Target: MRGIKINPADRTITEVDVPNPNKSLQGLYDLIGCDLVQLVELDRGIILCCDEEGKLKPVTGAFTFFGNEELVIAGNAVILGGDASRFGKLHENIASFDMIVQWVAPEDVPEPKITLIPLAEERI

Starting nanobody, numbered straight along the chain: QVQLQESGGGLVQAGGSLRLSCAASGSVFFILFTDWDRQAPGKQRELVATITSEGIKEYADSVKGRFTISRDNAKNTVYLQMNSLKPEDTAVYYCNAAILTRGGRLRQYWGQGTQVTVSS

Modelled complex:
């Protein structure tokens, strides 16, 4: 399944093939480096998958979108299409994400005071 | 907070049937998929059957035509109907599920297992 991987430690954004996440979470676990995935809907049909505990671990890199300080992601992330009930291929070009991702130094990551907006509480 | 509980294991004669249940409880918002695995003494854990949220079912070759996976969404329960049981089906059977909880949290959860023993 086509997705985008964001690696803030290396400051890279790459296309990745994610082993079908509708049949196993292992691909997401391996790409992100976690065992608890946080889902965030960036836009209709665009899902960010990140480490729910990323700010609770030693931070080696972080990023945000459009400089949004309310959504700072610590560690690796994967972007897929679909929704939280069914993942799908990401159709968007990698260049769209290059333009909106901003790297955040580890020392600038806010303390974990705010729970991410719960996607799962919406009707998906 | 989320727990999976297997039930329905036991001792059965070869050629007999058992129905296993995997019930999810706690803060379950959505179940993406559920697997049944088994582990016999001295062997590696193997996938037996899977069911996705869309109802797609897949089976290990060793159980095709004998085992049927199904689910009851109202009860958050997945079943494994095991027919024509053989002594080589003897194992601890584990369920696991990818469960979305409130707050957008997605994780796989595992049950403690249920013993199935098939006597010849």
């Amino acid at each position: 399944m086509r997705g985008i991987k964001i690696n803030p430690a290396d400051r890279t954004i790459t296309e990745v093939d994610v082993p079908n996440p509708n049949k196993s979470l292992q691909g997401l676990y391996d790409l992100i480096g976690c065992d608890l995935v946080q889902l965030v809907e960036l836009d209709r049909g665009i899902i960010l998958c990140c480490d729910e505990e990323g700010k609770l671990k030693p931070v080696t890199g972080a990023f945000t979108f459009f400089g949004n300080e309310e959504l700072v992601i610590a560690g690796n992330a994967v972007i897929l299409g679909g929704d939280a009930s069914r993942f799908g291929k990401l159709h968007e070009n990698i260049a769209s994400f290059d333009m909106i991702v901003q790297w955040v130094a580890p020392e600038d990551v806010p303390e974990p005071k705010i729970t991410l907006i719960p996607l799962a509480e919406e009707r998906i | 907070q989320v727990q999976l509980q297997e039930s329905g294991g036991g001792l059965v004669q070869a050629g007999g049937s058992l129905r296993l249940s995997c019930a999810a409880s706690g803060s379950v918002f959505f179940i993406l998929f559920t697997d049944w695995d088994r582990q016999a003494p001295g062997k590696q854990r193997e996938l037996v059957a899977t069911i996705t949220s869309e109802g797609i079912k897949e089976y290990a070759d060793s159980v095709k035509g004998r085992f049927t996976i199904s689910r009851d969404n109202a009860k958050n329960t997945v079943y494994l109907q095991m027919n024509s049981l053989k002594p080589e089906d003897t194992a601890v059977y584990y369920c696991n599920a990818a469960i979305l909880t409130r707050g957008g949290r997605l994780r796989q959860y595992w049950g403690q297992g249920t013993q199935v023993t098939v006597s010849s």

Every structure and every ranking below was computed by structure prediction; nothing here was measured in the lab.

## Leucine 32 to proline

This design made one swap in CDR1, leucine 32 to proline, and it was predicted to rank worse than the starting nanobody, which stayed the parent. Leu32 had rested against the target's Phe87, one greasy side chain on another. The model could not place Pro32 dependably, so its contacts can't be read. A likely reason is that proline is smaller and stiffens the loop, a poor trade for a flexible hydrophobic side chain.

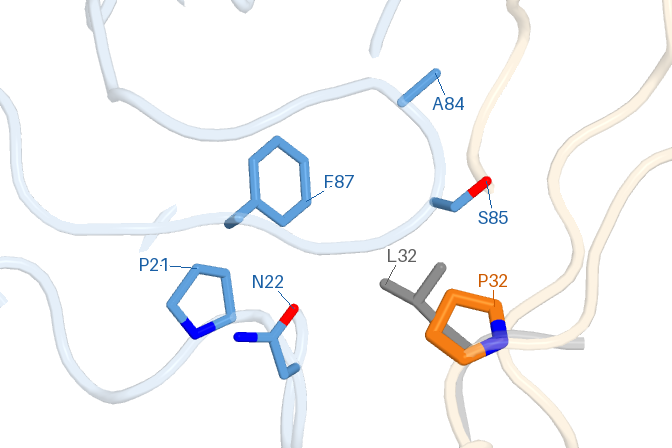
Leucine 32 to proline, with the old side chain in gray, the new one in orange and target residues including Asn22, Ala84, Ser85 and Phe87 in blue. Dashes in these pictures mark polar contacts in a single prediction; only those that persist from model to model count as bonds in the text.

## Leucine 32 to phenylalanine

The same position was then changed from leucine 32 to phenylalanine, and the predicted effect was positive. Phe32 became part of the parent. Where Leu32 had met only the target's Phe87, Phe32 lay across Ala84, Ser85, Arg86 and Phe87. Leu100 in CDR3, itself unchanged, also picked up contacts with the target's Leu39 and Ala84. The gain probably comes from size: a broad, flat aromatic ring can cover more of this loop than leucine can.

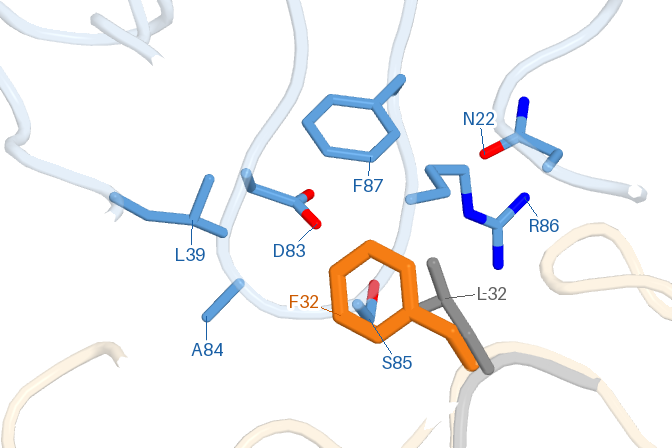
Leucine 32 to phenylalanine, shown with target residues Leu39, Ala84, Ser85, Arg86 and Phe87.

## Glycine 103 to arginine

Here the swap was glycine 103 to arginine, in CDR3. By the score this design was inferior to the parent, so Gly103 stayed. The one contact listed at this position, a hydrogen bond from the binder's backbone to the target's Gln38, was there before and after. The new side chain added no steady contact of its own. The contacts therefore don't explain the predicted loss.

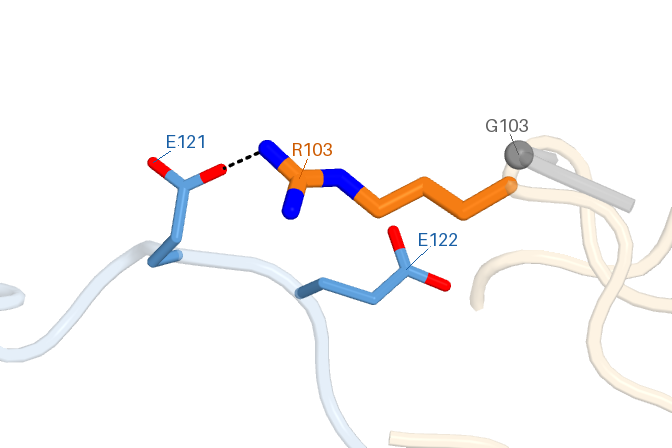
Glycine 103 to arginine, shown with target residues Glu121 and Glu122.

## Serine 53 to glycine

Next came serine 53 to glycine in CDR2, predicted to be neutral. With no gain to keep, the parent held on to Ser53. On paper the serine had plenty to lose: its backbone and its side chain each hydrogen-bonded to the backbone of the target's Asn22, and it touched Asn22 and Arg86. Gly53 kept no steady contact at all. Since the ranking hardly moved, those contacts were probably worth little in the prediction.

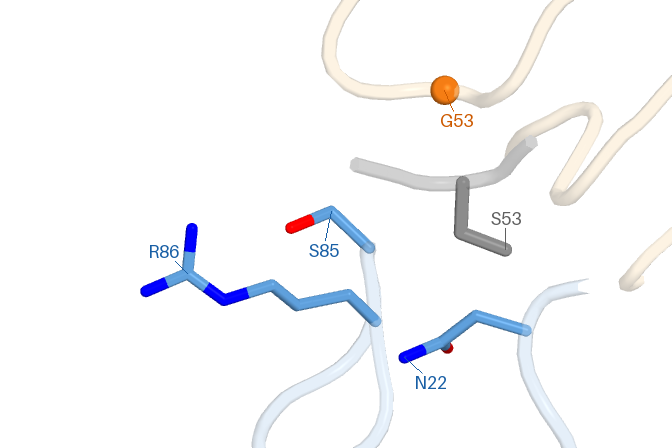
Serine 53 to glycine, shown with target residues Asn22, Ser85 and Arg86.

## Phenylalanine 29 to methionine, phenylalanine 33 to glutamine

Two CDR1 swaps went in together: phenylalanine 29 to methionine and phenylalanine 33 to glutamine. The design ranked far worse in the prediction, and the parent was unchanged. Phe29 had touched the target's Ala84, while Phe33 had sat against Asn22, Lys23, Ser24 and Leu25. Neither replacement was placed reliably. Glutamine is a polar stand-in for a large aromatic, which may have cost much of that contact, but the pair was never split.

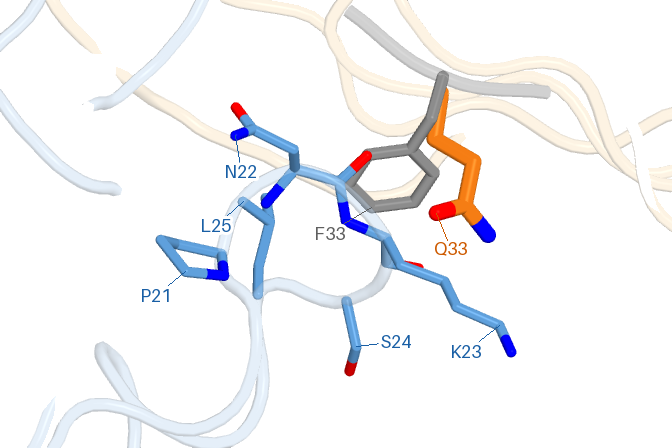
Phenylalanine 33 to glutamine, laid onto the earlier design's pose, with target residues Asn22, Lys23, Ser24 and Leu25.

## Arginine 102 to leucine, leucine 106 to phenylalanine

This design carried two CDR3 swaps, arginine 102 to leucine and leucine 106 to phenylalanine. A large predicted loss followed, and neither was kept. Arg102 had lain against the target's Ile124. Leu106 had filled a spot between Leu25, Leu39 and Phe87, with a backbone-to-backbone hydrogen bond to Val37. The model gave no trustworthy position for either new residue. Phenylalanine may be too bulky for the space leucine filled, though Leu102 could share the blame.

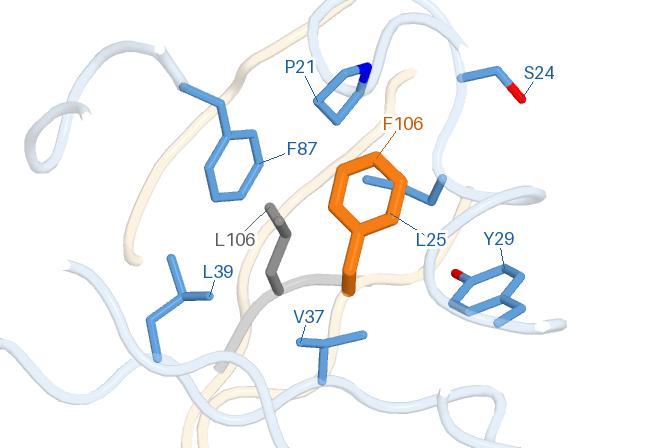
Leucine 106 to phenylalanine, laid onto the earlier design's pose, with target residues Leu25, Val37, Leu39 and Phe87.

## Alanine 98, arginine 102, glycine 103 and leucine 106

Four CDR3 swaps were combined: alanine 98 to glycine, arginine 102 to leucine, glycine 103 to lysine and leucine 106 to glycine. The result was predicted to be strongly deleterious, so the parent stood. Ala98 had touched the target's Leu25, Arg102 had met Ile124, Gly103 had bonded to Gln38 through its backbone, and Leu106 had held its hydrophobic spot. None of the four new residues was placed with confidence. Glycine at 106 removes the whole side chain, a plausible contributor, but the swaps can't be separated.

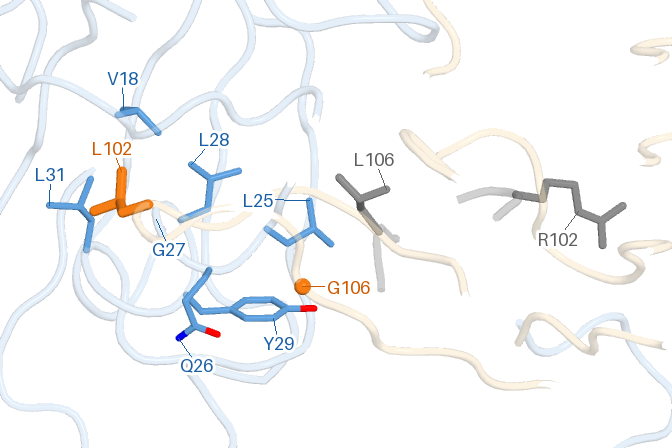
Arginine 102 to leucine and leucine 106 to glycine, laid onto the earlier design's pose, with target residues including Leu25, Leu28 and Tyr29.

## Threonine 52, alanine 98, arginine 102 and leucine 106

Another group of four followed: threonine 52 to glycine in CDR2, then alanine 98 to isoleucine, arginine 102 to asparagine and leucine 106 to arginine in CDR3. It was far inferior by the computed score and was dropped. Thr52 had touched the target's Lys23; the other three had met Leu25, Ile124 and the Leu25, Leu39 and Phe87 cluster. All four replacements came out poorly defined. Putting a charged arginine among those hydrophobic residues looks costly, although any of the other swaps may have contributed.

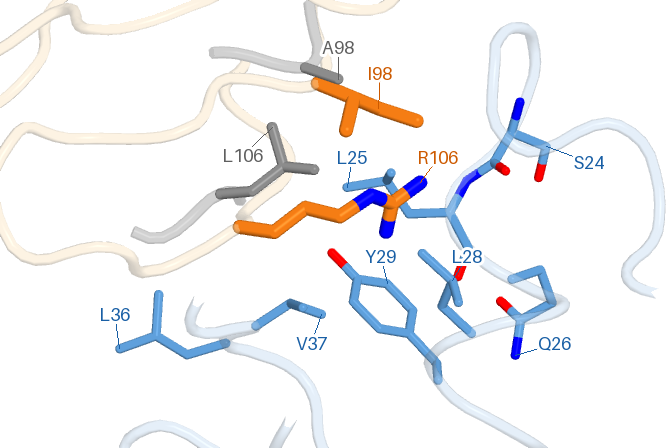
Leucine 106 to arginine and alanine 98 to isoleucine, laid onto the earlier design's pose, with target residues including Leu25, Tyr29, Leu36 and Val37.

## Phenylalanine 33 to glycine, leucine 106 to isoleucine

Phenylalanine 33 to glycine was paired with leucine 106 to isoleucine. This design ranked far worse by prediction, leaving the parent as it was. Phe33 had covered the target's Asn22 to Leu25, and Leu106 had its usual contacts with Leu25, Leu39 and Phe87. Neither new residue had a dependable position. Glycine leaves nothing to cover the stretch under Phe33, which may account for much of the loss; how much isoleucine added is unknown.

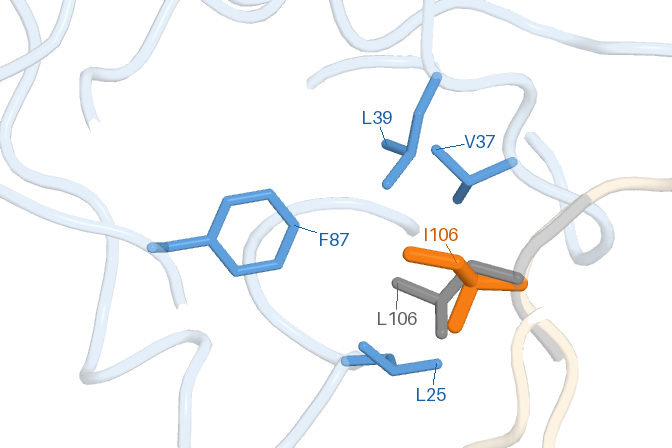
Leucine 106 to isoleucine, laid onto the earlier design's pose, with target residues Leu25, Val37, Leu39 and Phe87.

## Phenylalanine 33 to leucine, glutamate 58 to isoleucine

This time the swaps were phenylalanine 33 to leucine and glutamate 58 to isoleucine, in CDR1 and CDR2. The predicted effect was strongly negative, and both were discarded. Phe33 had covered Asn22 to Leu25, and Glu58 had formed a salt bridge with the target's Lys23. Neither replacement was resolved with confidence. Isoleucine carries no charge and so cannot pair with Lys23, a likely part of the loss, but Leu33 changed at the same time.

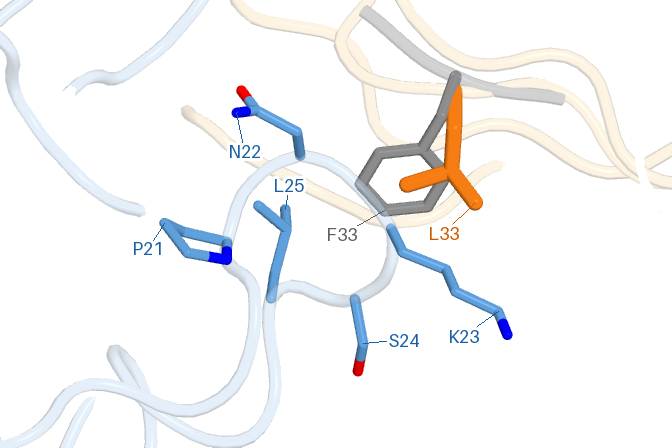
Phenylalanine 33 to leucine, laid onto the earlier design's pose, with target residues Asn22, Lys23, Ser24 and Leu25.

## Phenylalanine 30 to histidine, isoleucine 56 to aspartate

Phenylalanine 30 to histidine in CDR1 came with isoleucine 56 to aspartate in CDR2. The pair was predicted to be beneficial, and both joined the parent. Phe30 had simply lain against the target's Ser85. His30 kept that contact and added a hydrogen bond from its side chain to the backbone of Ser85. Position 56 had no steady target contact before or after. The polar ring at 30 is a reasonable source of the gain, but Asp56 was not tested apart from it.

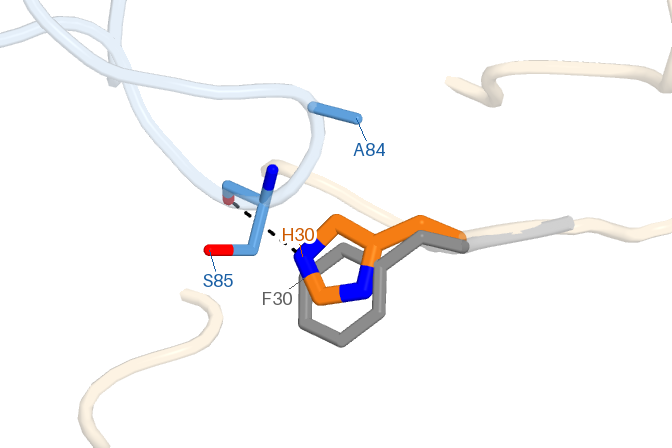
Phenylalanine 30 to histidine, shown with target residues Ala84 and Ser85.

## Histidine 30, phenylalanine 32, glycine 104 and arginine 105

The next design made four swaps: histidine 30 back to phenylalanine, phenylalanine 32 to tyrosine, glycine 104 to tyrosine and arginine 105 to tryptophan. It was a large predicted loss, and the parent kept its own residues. Phe30 gave up the side-chain bond to Ser85. Tyr32 gained one to the backbone of Ala84 but no longer lay against Ala84 or Arg86. Tyr104 kept its backbone bonds to Gln38 and Leu39 and touched Ala84, while Trp105 still met Glu52 and added a bond to Gln38. With so much retained or gained, the contacts don't account for so large a drop.

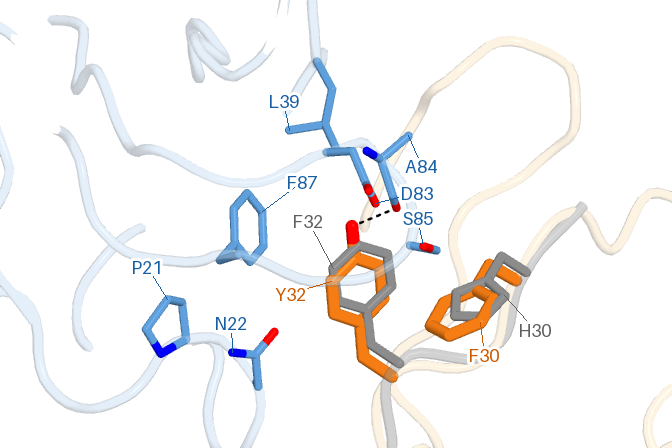
Phenylalanine 32 to tyrosine and histidine 30 to phenylalanine, shown with target residues Asn22, Ala84, Ser85 and Phe87.

## Histidine 30, glutamate 54, glycine 103 and glycine 104

Histidine 30 to isoleucine, glutamate 54 to arginine, glycine 103 to arginine and glycine 104 to leucine were tried together. The design was predicted to be far worse than the parent, which did not change. Ile30 lost the side-chain bond to Ser85. Glu54 had paired with the target's Arg86, and Arg54 put a like charge beside it. Both CDR3 residues kept their backbone bonds, with Arg103 newly touching Ile117 and Leu104 touching Leu39. Charge repulsion at 54 is the clearest suspect, though not an isolated one.

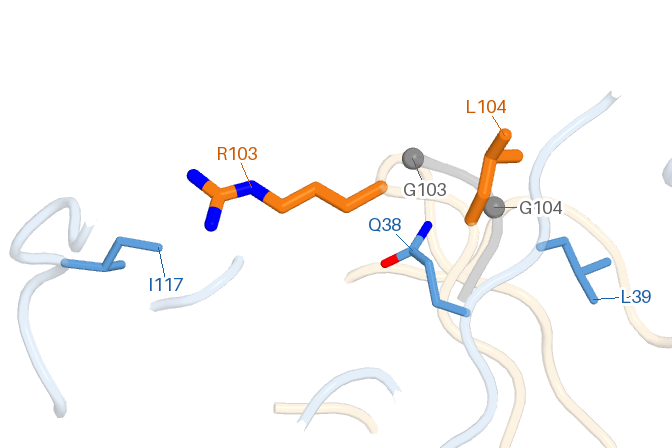
Glycine 104 to leucine and glycine 103 to arginine, shown with target residues Gln38, Leu39 and Ile117.

## Phenylalanine 29, phenylalanine 32, arginine 105 and leucine 106

Here phenylalanine 29 became isoleucine, phenylalanine 32 glycine, arginine 105 leucine and leucine 106 glutamine. Computed ranking fell a long way, and none was retained. In the parent, Phe29 only grazed the target's Ala84, Phe32 spread over Ala84 to Phe87, Arg105 lay against Glu52, and Leu106 held its hydrophobic spot. No replacement was positioned reliably. Losing the ring at 32 and putting a polar group at 106 would both be expected to weaken hydrophobic contact, but their shares are unknown.

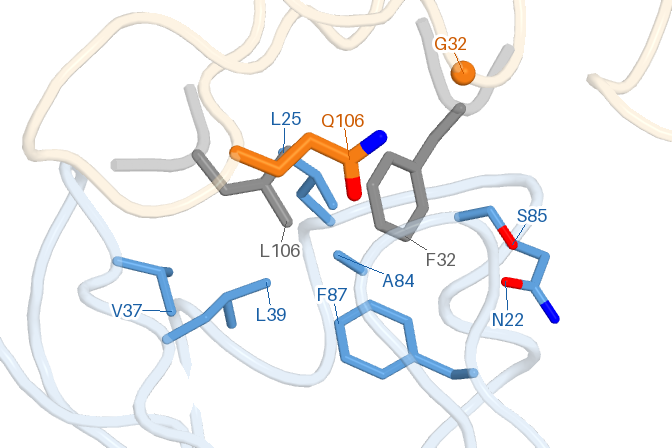
Leucine 106 to glutamine and phenylalanine 32 to glycine, laid onto the earlier design's pose, with target residues including Leu25, Leu39, Ala84 and Phe87.

## Glycine 103 to arginine, glycine 104 to methionine

Glycine 103 to arginine returned, now alongside glycine 104 to methionine. The design was superior by the predicted score, and both swaps entered the parent. Each position kept its backbone bond to the target's Gln38, and 104 kept its backbone pairing with Leu39. Met104 also laid its side chain against Leu39. In exchange, Phe32 lost touch with Ala84 and Leu106 with Leu39. Methionine's added hydrophobic contact may explain the gain; arginine 103 had ranked worse alone, in an earlier parent.

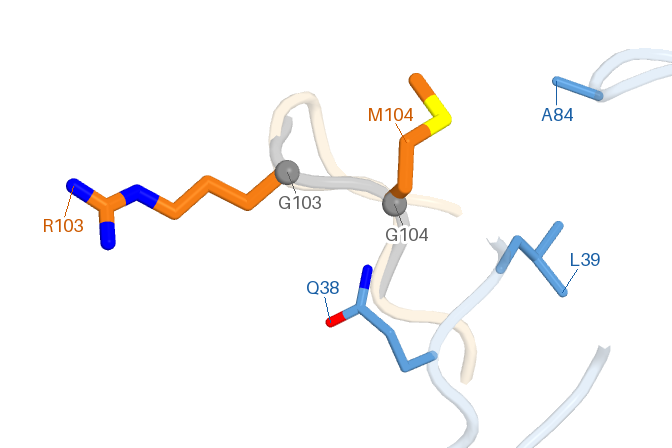
Glycine 104 to methionine and glycine 103 to arginine, shown with target residues Gln38, Leu39 and Ala84.

## Leucine 106 to alanine

This was a single swap, leucine 106 to alanine, and it was predicted to be severely deleterious. Leu106 stayed. In this parent it touched the target's Leu25 and Phe87; Ala106 kept only the backbone bond to Val37. Nearby, Phe33 lost Leu25, and the backbone bonds from Arg103 and Met104 to Gln38 disappeared, while Arg107 gained a side-chain bond to the backbone of Asp35. Because nothing else was changed, the loss belongs to this swap, most likely because alanine is too short to fill leucine's place.

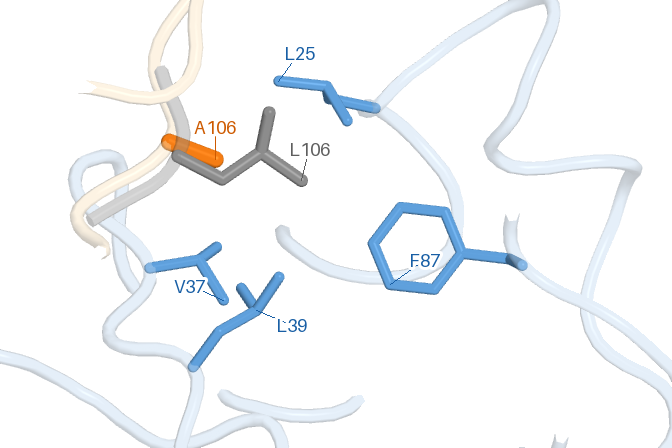
Leucine 106 to alanine, shown with target residues Leu25, Val37, Leu39 and Phe87.

## Glutamate 54, alanine 98, threonine 101 and glutamine 108

Four swaps arrived together: glutamate 54 to aspartate, alanine 98 to glycine, threonine 101 to aspartate and glutamine 108 to glutamate. This design was predicted to rank better, and all four were carried forward. Asp54 kept the salt bridge to the target's Arg86, and Glu108 kept its contact with Leu25 and its backbone bond to Tyr29. Gly98 made only slight contact with Leu25, and position 101 had no steady contact either way. Phe32 regained Ala84 and Arg86, while Arg105 lost its salt bridge to Glu52. These mixed changes don't show which swap helped.

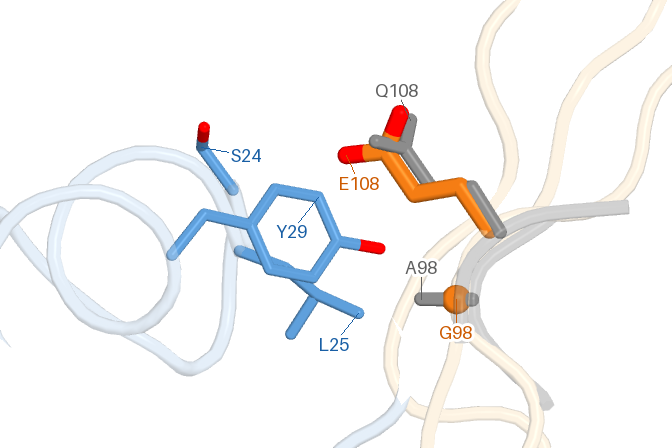
Glutamine 108 to glutamate and alanine 98 to glycine, shown with target residues Ser24, Leu25 and Tyr29.

## Phenylalanine 32, glycine 98, arginine 105 and leucine 106

The last design combined phenylalanine 32 to tyrosine, glycine 98 to glutamine, arginine 105 to methionine and leucine 106 to tyrosine. It was far inferior in the predicted ranking, and the parent survived intact. Phe32 had covered Ala84 to Phe87, Gly98 had made slight contact with Leu25, Arg105 had lain against Glu52, and Leu106 had touched Leu25, Leu39 and Phe87. None of the new side chains was placed with confidence. Tyrosine at 106 is larger and more polar than leucine, a plausible problem, but one of four changes.

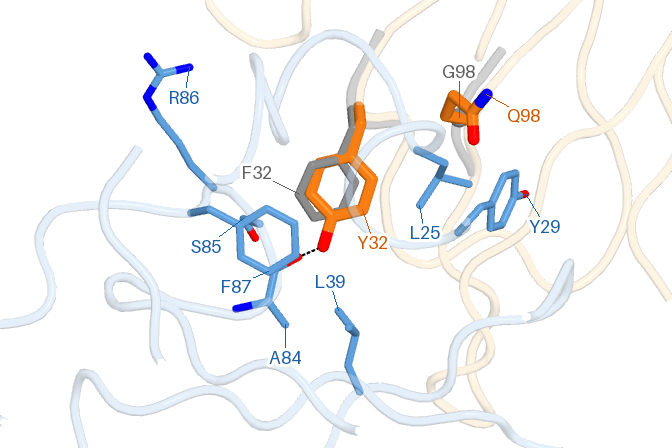
Phenylalanine 32 to tyrosine and glycine 98 to glutamine, shown with target residues including Leu25, Leu39, Ala84 and Phe87.

## The overall best

The best design was therefore the parent of that last attempt, and it was predicted to rank far better than the starting nanobody. It carries His30, Phe32, Asp54, Asp56, Gly98, Asp101, Arg103, Met104 and Glu108.

Final sequence: QVQLQESGGGLVQAGGSLRLSCAASGSVFHIFFTDWDRQAPGKQRELVATITSDGDKEYADSVKGRFTISRDNAKNTVYLQMNSLKPEDTAVYYCNAGILDRRMRLREYWGQGTQVTVSS

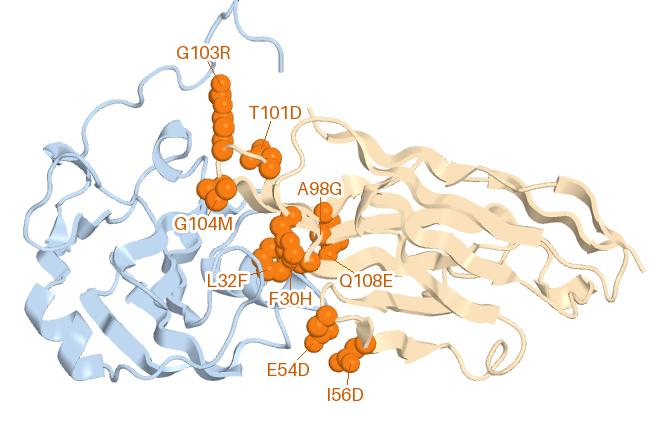
The whole final complex, with the target in pale blue, the binder in pale orange and the side chains that differ from the start as orange spheres.

## What this target wants from a binder

The predictions favor a hydrophobic center with charged and polar contacts around it. The firmest lesson is leucine at 106, facing the target's Leu25, Leu39 and Phe87. Alanine alone was enough for a large predicted loss, and every design with another residue there also fell far, though always in company. Position 32 favors phenylalanine over leucine or proline, across Ala84 to Phe87. Tyrosine and glycine appeared there only in losing groups, so the case against them is weaker. Phenylalanine at 33, over Asn22 to Leu25, also looks worth keeping, but was never tested alone.

Around that center, charge should complement the target: an acid at 54 for Arg86, and probably Glu58 for Lys23. Avoid a positive charge at 54. Histidine at 30 suits Ser85, and methionine at 104 suits Leu39, though both gains came with a partner swap. Arginine at 103 is best treated as dependent on its surroundings, since it lost alone and gained beside Met104.

Some positions call for restraint. Ser53 seems free to change despite its contacts. Glycine at 98 appeared in both a losing and a winning group, so it can be tolerated but not credited. Replacements at 102 and 105 occurred only in groups that lost badly, which is a reason for caution, not a verdict. Above all, the predictions favor leaving Leu106 alone and testing swaps singly when the cause matters.